The target was a fibronectin type III domain-containing protein from Microbacteriaceae, possibly a single domain of the full protein, and the binder was an antibody Fv.

Target sequence: MGLTAETGGGSGEVLLRWTQNPEPDVVSYIVLRATTPGGSLTQIGTVSRLEVTQFQYVPFVDSQATVAYYRVRAVDSAGQEGPKSTEVCGAAPGFSC

Starting heavy and light chains: VH: EVQLQQSGAELVKPGASVKLSCTASGFLIRFYSMHWVKQRPEKGLEWIGRIFPNQNLIKYDPKFQDKATITADTSSNTAYLQLSSLTSEDTAVYYCAGKVRDALDYWGQGTTLTVSS VL: DIQMTQSPASLSASVGETVTITCRASGNIKKDLAWYQQKQGKSPQLLVYNADNLEDGVPSRFSGSGSGTQYSLKINSLQPEDFGSYYCQHVFDYPWTFGGGTKLEIK

Computed backbone of the complex, before any changes:
Amino acid sequence: MGLTAETGGGSGEVLLRWTQNPEPDVVSYIVLRATTPGGSLTQIGTVSRLEVTQFQYVPFVDSQATVAYYRVRAVDSAGQEGPKSTEVCGAAPGFSC
Amino acid sequence: EVQLQQSGAELVKPGASVKLSCTASGFLIRFYSMHWVKQRPEKGLEWIGRIFPNQNLIKYDPKFQDKATITADTSSNTAYLQLSSLTSEDTAVYYCAGKVRDALDYWGQGTTLTVSS
Amino acid sequence: DIQMTQSPASLSASVGETVTITCRASGNIKKDLAWYQQKQGKSPQLLVYNADNLEDGVPSRFSGSGSGTQYSLKINSLQPEDFGSYYCQHVFDYPWTFGGGTKLEIK
Repeated sequence: MGLTAETGGGSGEVLLRWTQNPEPDVVSYIVLRATTPGGSLTQIGTVSRLEVTQFQYVPFVDSQATVAYYRVRAVDSAGQEGPKSTEVCGAAPGFSC
Repeated sequence: EVQLQQSGAELVKPGASVKLSCTASGFLIRFYSMHWVKQRPEKGLEWIGRIFPNQNLIKYDPKFQDKATITADTSSNTAYLQLSSLTSEDTAVYYCAGKVRDALDYWGQGTTLTVSS
Repeated sequence: DIQMTQSPASLSASVGETVTITCRASGNIKKDLAWYQQKQGKSPQLLVYNADNLEDGVPSRFSGSGSGTQYSLKINSLQPEDFGSYYCQHVFDYPWTFGGGTKLEIK
């Protein structure tokens, strides 16, 4: 998936991006967050599959962050959840991983 | 080729409202943030705000929060700026811009708004 | 809110000269700074992002530098097509304020 996290455009924001799966059976993504490395994950949102090509990034903004640890998992048309991505640390403006 | 096509010039009376549009081609706005910028000849460039259409997340400069309403329609690939209670201070060129990387990479041609009695 | 102070407000220089335009931020913006060129009657165009990264297609005679609160745009060997207005903008936190601009005139 290639999950990355960047500082967002302002206070409390982390911008996540990942490469959309090429398989048409993937219909959405679950965004997960922990407050500590390797910590307990909370779902903070979902993103529907975008109708664009596999070479574009899927964006998601976490607007309630300082420093956080993220994973993403794909959901297929049968409702099955794929494996979690590797963990990525993201930090809002004024914070550091 | 990426293009941001803005709606045409507007001449309006004080107290009215206007809605400006910005239609993208060559990319889908739901992947990026769309920004609005005001320019008056003696005041330079002023950032009004932005929308992240994929999540409908909107931010304004506080100076514009009671003046401007930013919306987007991802099905028509169009961002909008509505300006209310117009005064002569709103006479300006208004740009839309797209943030693709780490700055405002693509700009529309600008829409001239003239508020005159 | 972080405010950007840009100087000089106007500048005249000859073709072939080197000029420097500066921006000062009222707080640390950690290189989250862009430079734009605007020719008369046209929309702004991105020149530099992240303080020192040149946008694709921008001539190498342009360079950005700086960190913390102080940033510069340098134009080596001015060409006739470089006249116009230049603006810095921070993109560190909302609102994303611009500098006041520099009008560059060339003979």

Numbering runs sequentially along each chain. The target site included a glycine-rich loop (G9, G10, S11) with E6, T7 and E13 nearby, a largely nonpolar group (V47, L50, V52, P59, F60, V61), and P93 and G94. All structures and binding outcomes here were computed, not measured. Each design was built on, and compared with, the best one so far, called the template.

## Design 1: heavy N54L and D102H

Heavy N54 in CDR-H2 hydrogen-bonded to the backbone of target P59, and heavy D102 in CDR-H3 lay near target E6. Predicted affinity was higher, and this design became the template. L54 packed against P59, while H102 made no stable contact. Added nonpolar packing, relief of repulsion between two acids, or both may have contributed.

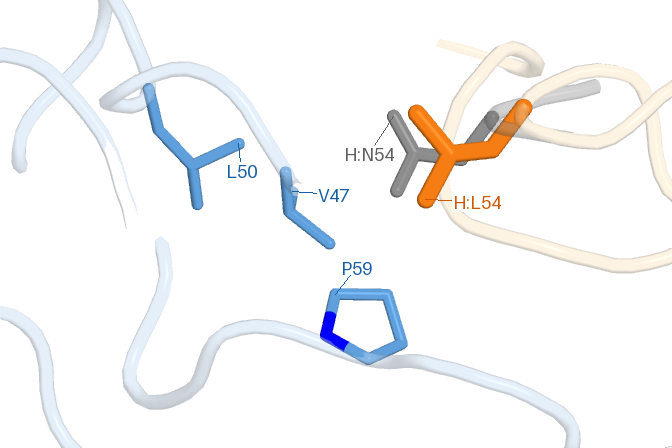
Heavy N54L near target V47, L50 and P59, with the old side chain gray, the new one orange and target residues blue. Each close-up shows one of several predicted models, with close polar atoms joined by dashes; the discussion ignores those that don't recur across predictions.

## Design 2: heavy Y32F and light Y94L

Heavy Y32 rested on target F55. Light Y94 in CDR-L3 packed against target G9, G10 and E13 and hydrogen-bonded to E13. Predicted affinity decreased, so the template stayed. F32 still met F55, and L94 formed a backbone hydrogen bond with G9, but it lost E13. The pose shifted, and light D93 released target S11. Leucine cannot replace tyrosine's hydroxyl, which may have unsettled this region.

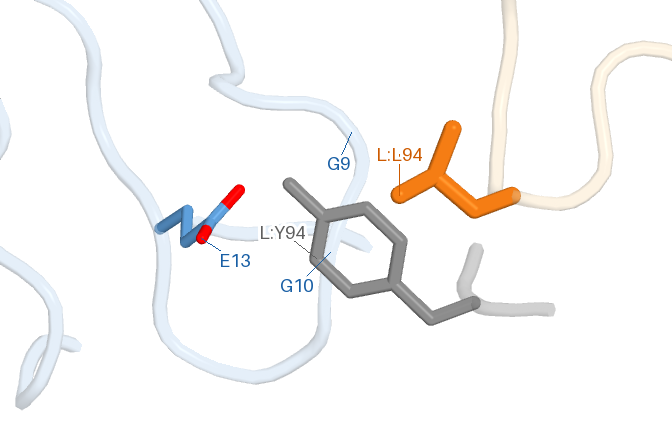
Light Y94L with target G9, G10 and E13.

## Design 3: heavy F52Y and light D93T

Heavy F52 lay against target P59 and V61. Light D93 packed on target G10 and S11, hydrogen-bonding to the serine's backbone and side chain. The pair was predicted to be highly damaging and was dropped. Y52 kept only V61, and T93 touched target P93 instead of the glycine-rich loop. Losing the S11 bonds was a plausible cause, though Y52 could have added to it.

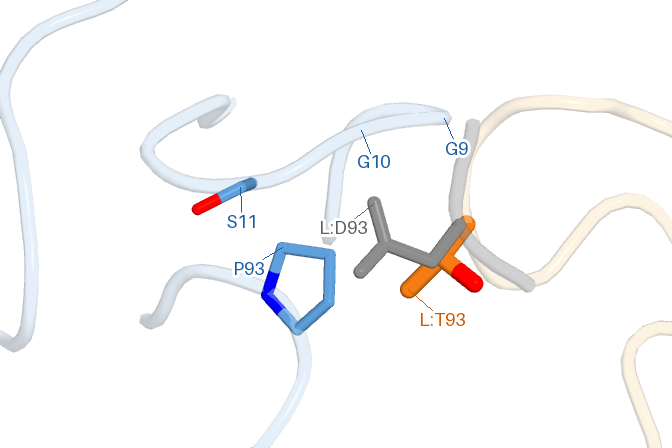
Light D93T with target G9, G10, S11 and P93.

## Design 4: heavy F27L and L28R

In CDR-H1, heavy F27 grazed target Q54, and heavy L28 packed against target V52. Predicted affinity was essentially unchanged, and the template was retained. L27 settled on target F55, as did heavy Y106, while R28 only brushed target E51. The new packing may have offset the loss at V52.

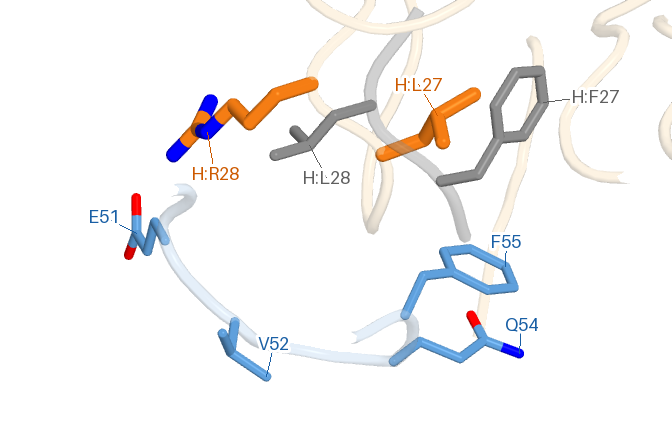
Heavy F27L and L28R with target E51, V52, Q54 and F55.

## Design 5: heavy F31L

Heavy F31 in CDR-H1 contacted target L50 and P59. This substitution was expected to help and was carried forward. L31 kept the same partners, so its contacts did not explain the gain. The smaller side chain may have fitted more easily, and heavy K99 no longer sat near the like charge of target R17.

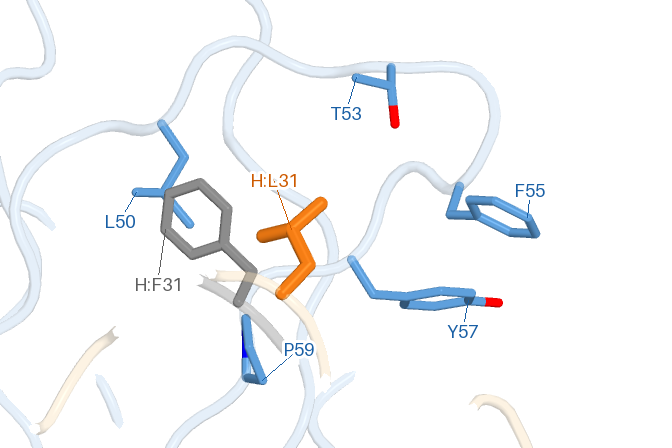
Heavy F31L with target L50, T53, F55, Y57 and P59.

## Design 6: light F92I and Y94R

Light F92 packed against target P93, and light Y94 held target G9, G10 and E13. Predicted affinity was far lower, and neither substitution was kept. The complex could not be modelled with confidence, so the new contacts were unknown. Removing both aromatic rings may have deprived CDR-L3 of its fit.

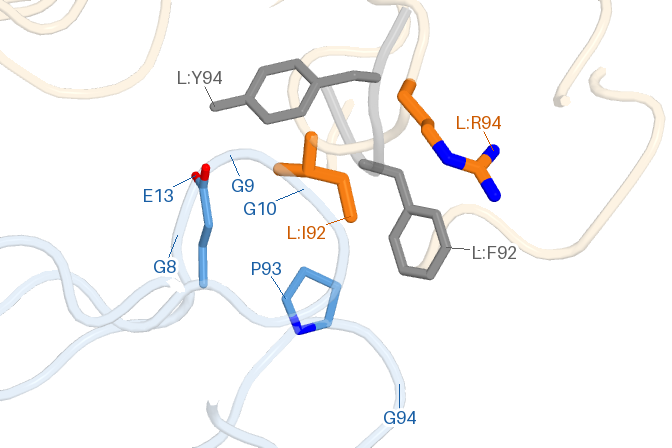
Light F92I and Y94R laid onto the earlier design's pose, with target G8, G9, G10, E13, P93 and G94.

## Design 7: light D32Y

Light D32 in CDR-L1 had no lasting contact with the target. Tyrosine was predicted to be tolerated, with no clear gain, and the template stood. Y32 packed against target T7 and hydrogen-bonded to it. Such a bond may do little more than replace bonds to water.

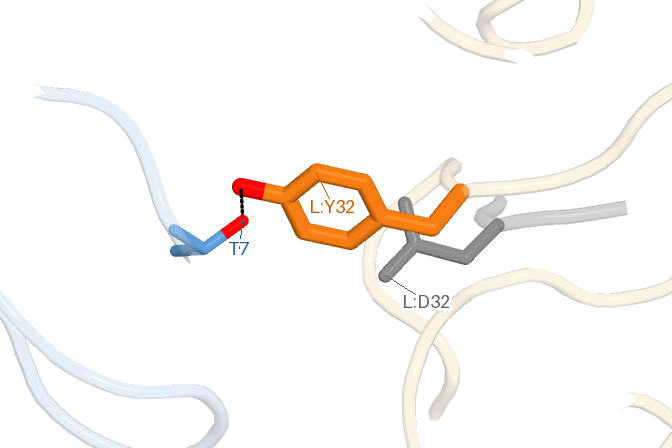
Light D32Y with target T7.

## Design 8: light D93N

Light D93 still gripped target G10 and S11. Predicted affinity decreased sharply with asparagine, which was rejected. Like threonine earlier, N93 left the loop for target P93, and light Y94 also lost target E13. Since asparagine is similar in size to aspartate, this lone substitution suggested that the carboxylate, with both oxygens accepting hydrogen bonds, was what suited S11.

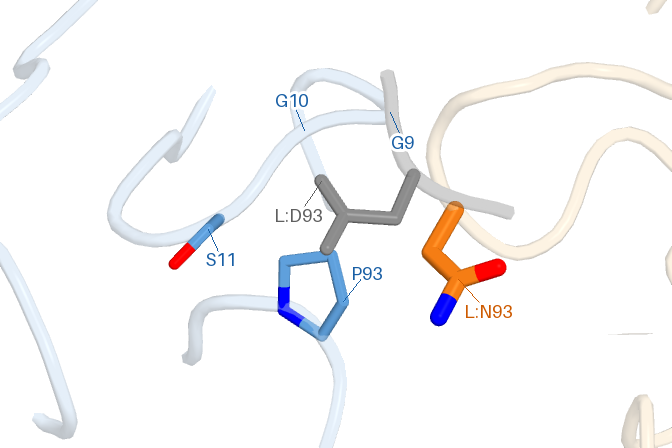
Light D93N with target G9, G10, S11 and P93.

## Design 9: heavy R30L and light D32Y

Heavy R30 in CDR-H1 leaned on target L50, and light D32 had no steady partner. The combination was predicted to be advantageous and became the template. L30 only grazed L50, and Y32 only grazed target T7. Heavy L31 lost L50, but heavy L28 gained target V52, and light K30 and F92 reached target G94. Because D32Y alone had been neutral, R30L probably mattered, alone or with it, perhaps by removing a charge from a nonpolar surface.

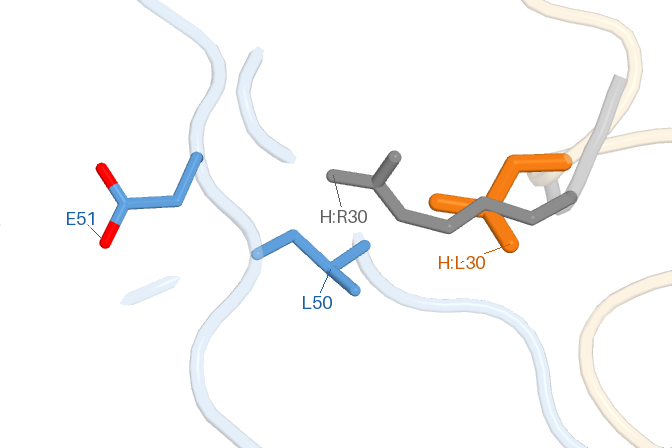
Heavy R30L with target L50 and E51.

## Design 10: heavy L54I and light Y32F

Heavy L54 packed on target P59, and light Y32 lightly touched target T7. Predicted affinity held about level, leaving the template in place. I54 contacted target V47 as well as P59, and F32 packed against T7. Both substitutions preserved the general side-chain character, and the tyrosine hydroxyl appeared dispensable.

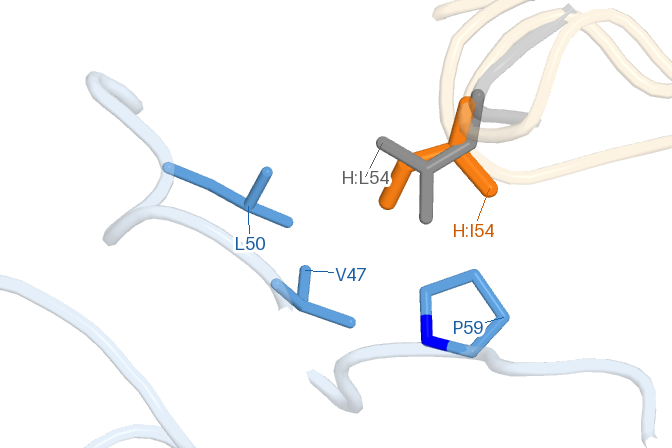
Heavy L54I with target V47, L50 and P59.

## Design 11: heavy S33F and light K30Y

Heavy S33 in CDR-H1 made no consistent contact, while light K30 in CDR-L1 lay against target G94. Predicted affinity increased, and both substitutions entered the template. F33 packed on target V61, Y30 had no stable partner, and heavy L31 regained target L50. Covering more of the nonpolar valine was a likely benefit, although neither substitution was tested alone.

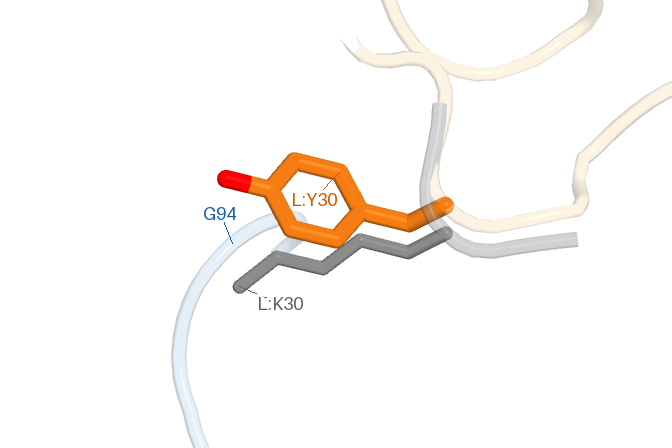
Light K30Y with target G94.

## Design 12: heavy L54R and K59R

Heavy L54 now packed against target V47 and P59, and heavy K59 in CDR-H2 barely reached target E13. These substitutions were expected to hurt and were set aside. R54 hydrogen-bonded to the backbone of target S48 and touched L50, while R59 formed a salt bridge with E13. The new polar contacts apparently did not repay the lost packing on V47 and P59.

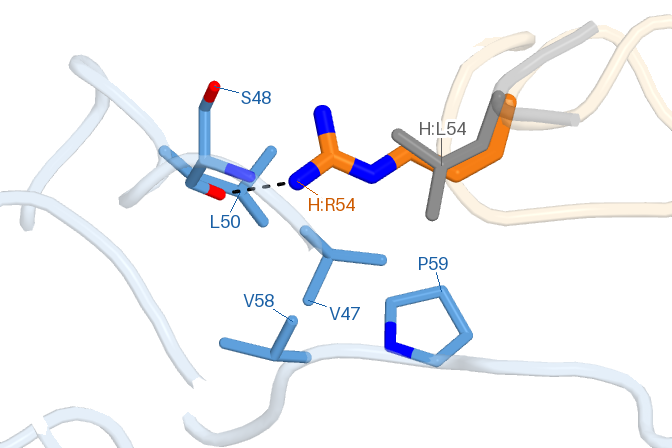
Heavy L54R with target V47, S48, L50, V58 and P59.

## Design 13: heavy V100I

Heavy V100 in CDR-H3 made marginal contact with target R17. The substitution was predicted to be neutral and was not adopted. I100 remained just as marginal, so the extra carbon probably found nothing to pack against.

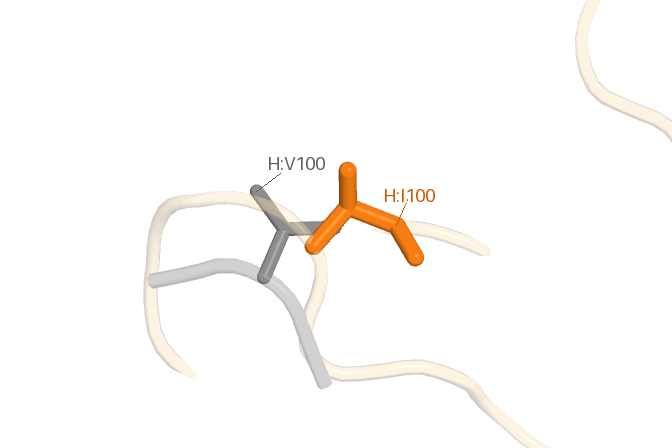
Heavy V100I, with no target residue close enough to be drawn.

## Design 14: heavy H102W and light Y32W

Heavy H102 skimmed target T7, and light Y32 packed against it. Predicted affinity was much lower, so the template remained. W102 hydrogen-bonded to target E6, and W32 still met T7. These contacts did not account for the drop, though two bulky rings may have crowded the same spot.

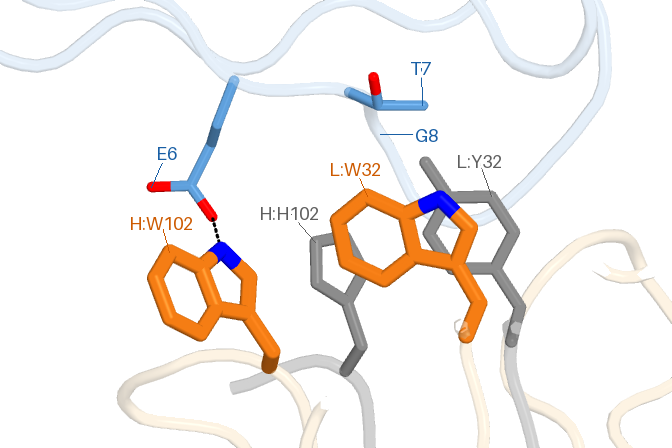
Light Y32W and heavy H102W with target E6, T7 and G8.

## Design 15: heavy R50M and K59D

Heavy R50 in CDR-H2 formed a salt bridge with target E13, which heavy K59 just touched. The pair was predicted to be damaging and was discarded. Neither M50 nor D59 held a contact, light Y94 lost E13, and light D93 lost its bond to the target S11 side chain. Removing positive charges and adding an acid near E13 probably disrupted this polar network.

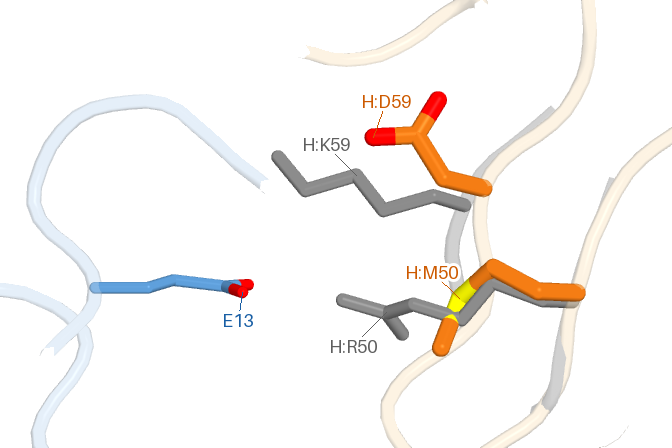
Heavy R50M and K59D with target E13.

## Design 16: heavy F52W and light F92I

Heavy F52 contacted target P59 and V61, and light F92 covered target P93 and G94. Predicted affinity decreased, and the template was kept. W52 retained its partners and added target L15, whereas I92 kept only P93. Isoleucine may have covered this loop less well than a flat ring, or tryptophan may have been too large.

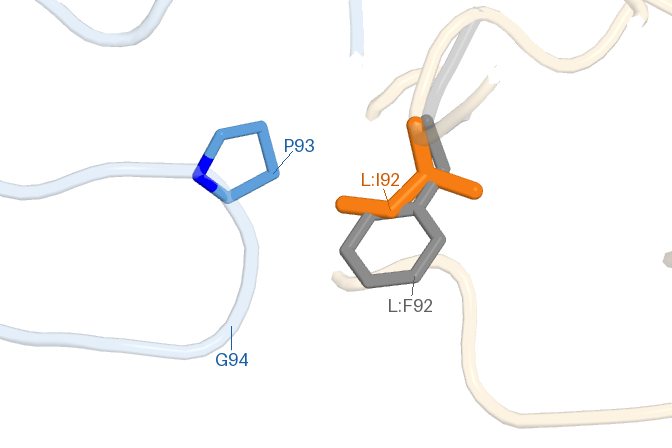
Light F92I with target P93 and G94.

## What the predictions favored

Design 11 was the best overall, with a confidently modelled interface and far higher predicted affinity than the start. It carried heavy R30L, F31L, S33F, N54L and D102H, plus light K30Y and D32Y.

Final sequences: VH: EVQLQQSGAELVKPGASVKLSCTASGFLILLYFMHWVKQRPEKGLEWIGRIFPLQNLIKYDPKFQDKATITADTSSNTAYLQLSSLTSEDTAVYYCAGKVRHALDYWGQGTTLTVSS VL: DIQMTQSPASLSASVGETVTITCRASGNIYKYLAWYQQKQGKSPQLLVYNADNLEDGVPSRFSGSGSGTQYSLKINSLQPEDFGSYYCQHVFDYPWTFGGGTKLEIK

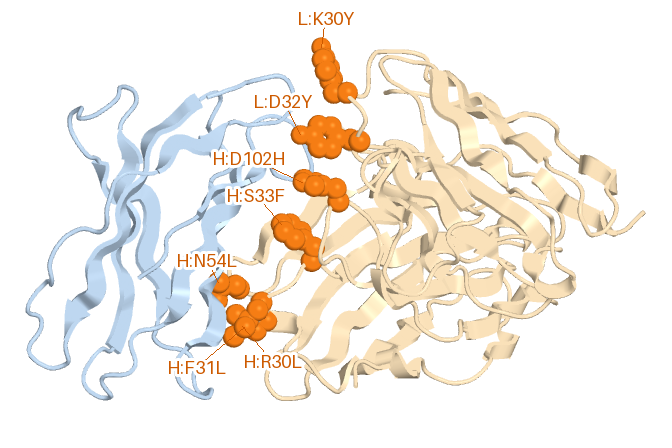
The final complex, with the target pale blue, the binder pale orange and side chains that differ from the start as orange spheres.

On the target's nonpolar face, the predictions favored leucine at heavy 31 against L50 and P59, and leucine or isoleucine at heavy 54 against V47 and P59. Heavy F33, F52 and L57 covered target V61, heavy Q55 hydrogen-bonded to its backbone, and heavy L28 met target V52.

Around the glycine-rich loop, they favored precise polar partners: above all aspartate at light 93 for target S11, along with light Y94 and heavy R50 for target E13. Light W96 held target G9, light F92 covered target P93 and G94, and tyrosine or phenylalanine at light 32 suited target T7.

The predictions argued against replacing light D93, even with asparagine. With less certainty, since the substitutions came in pairs, they also disfavored losing the rings at light 92 and 94, altering heavy F52, placing arginine at heavy 54, trading positive for negative charge near target E13, and putting two tryptophans beside target E6 and T7.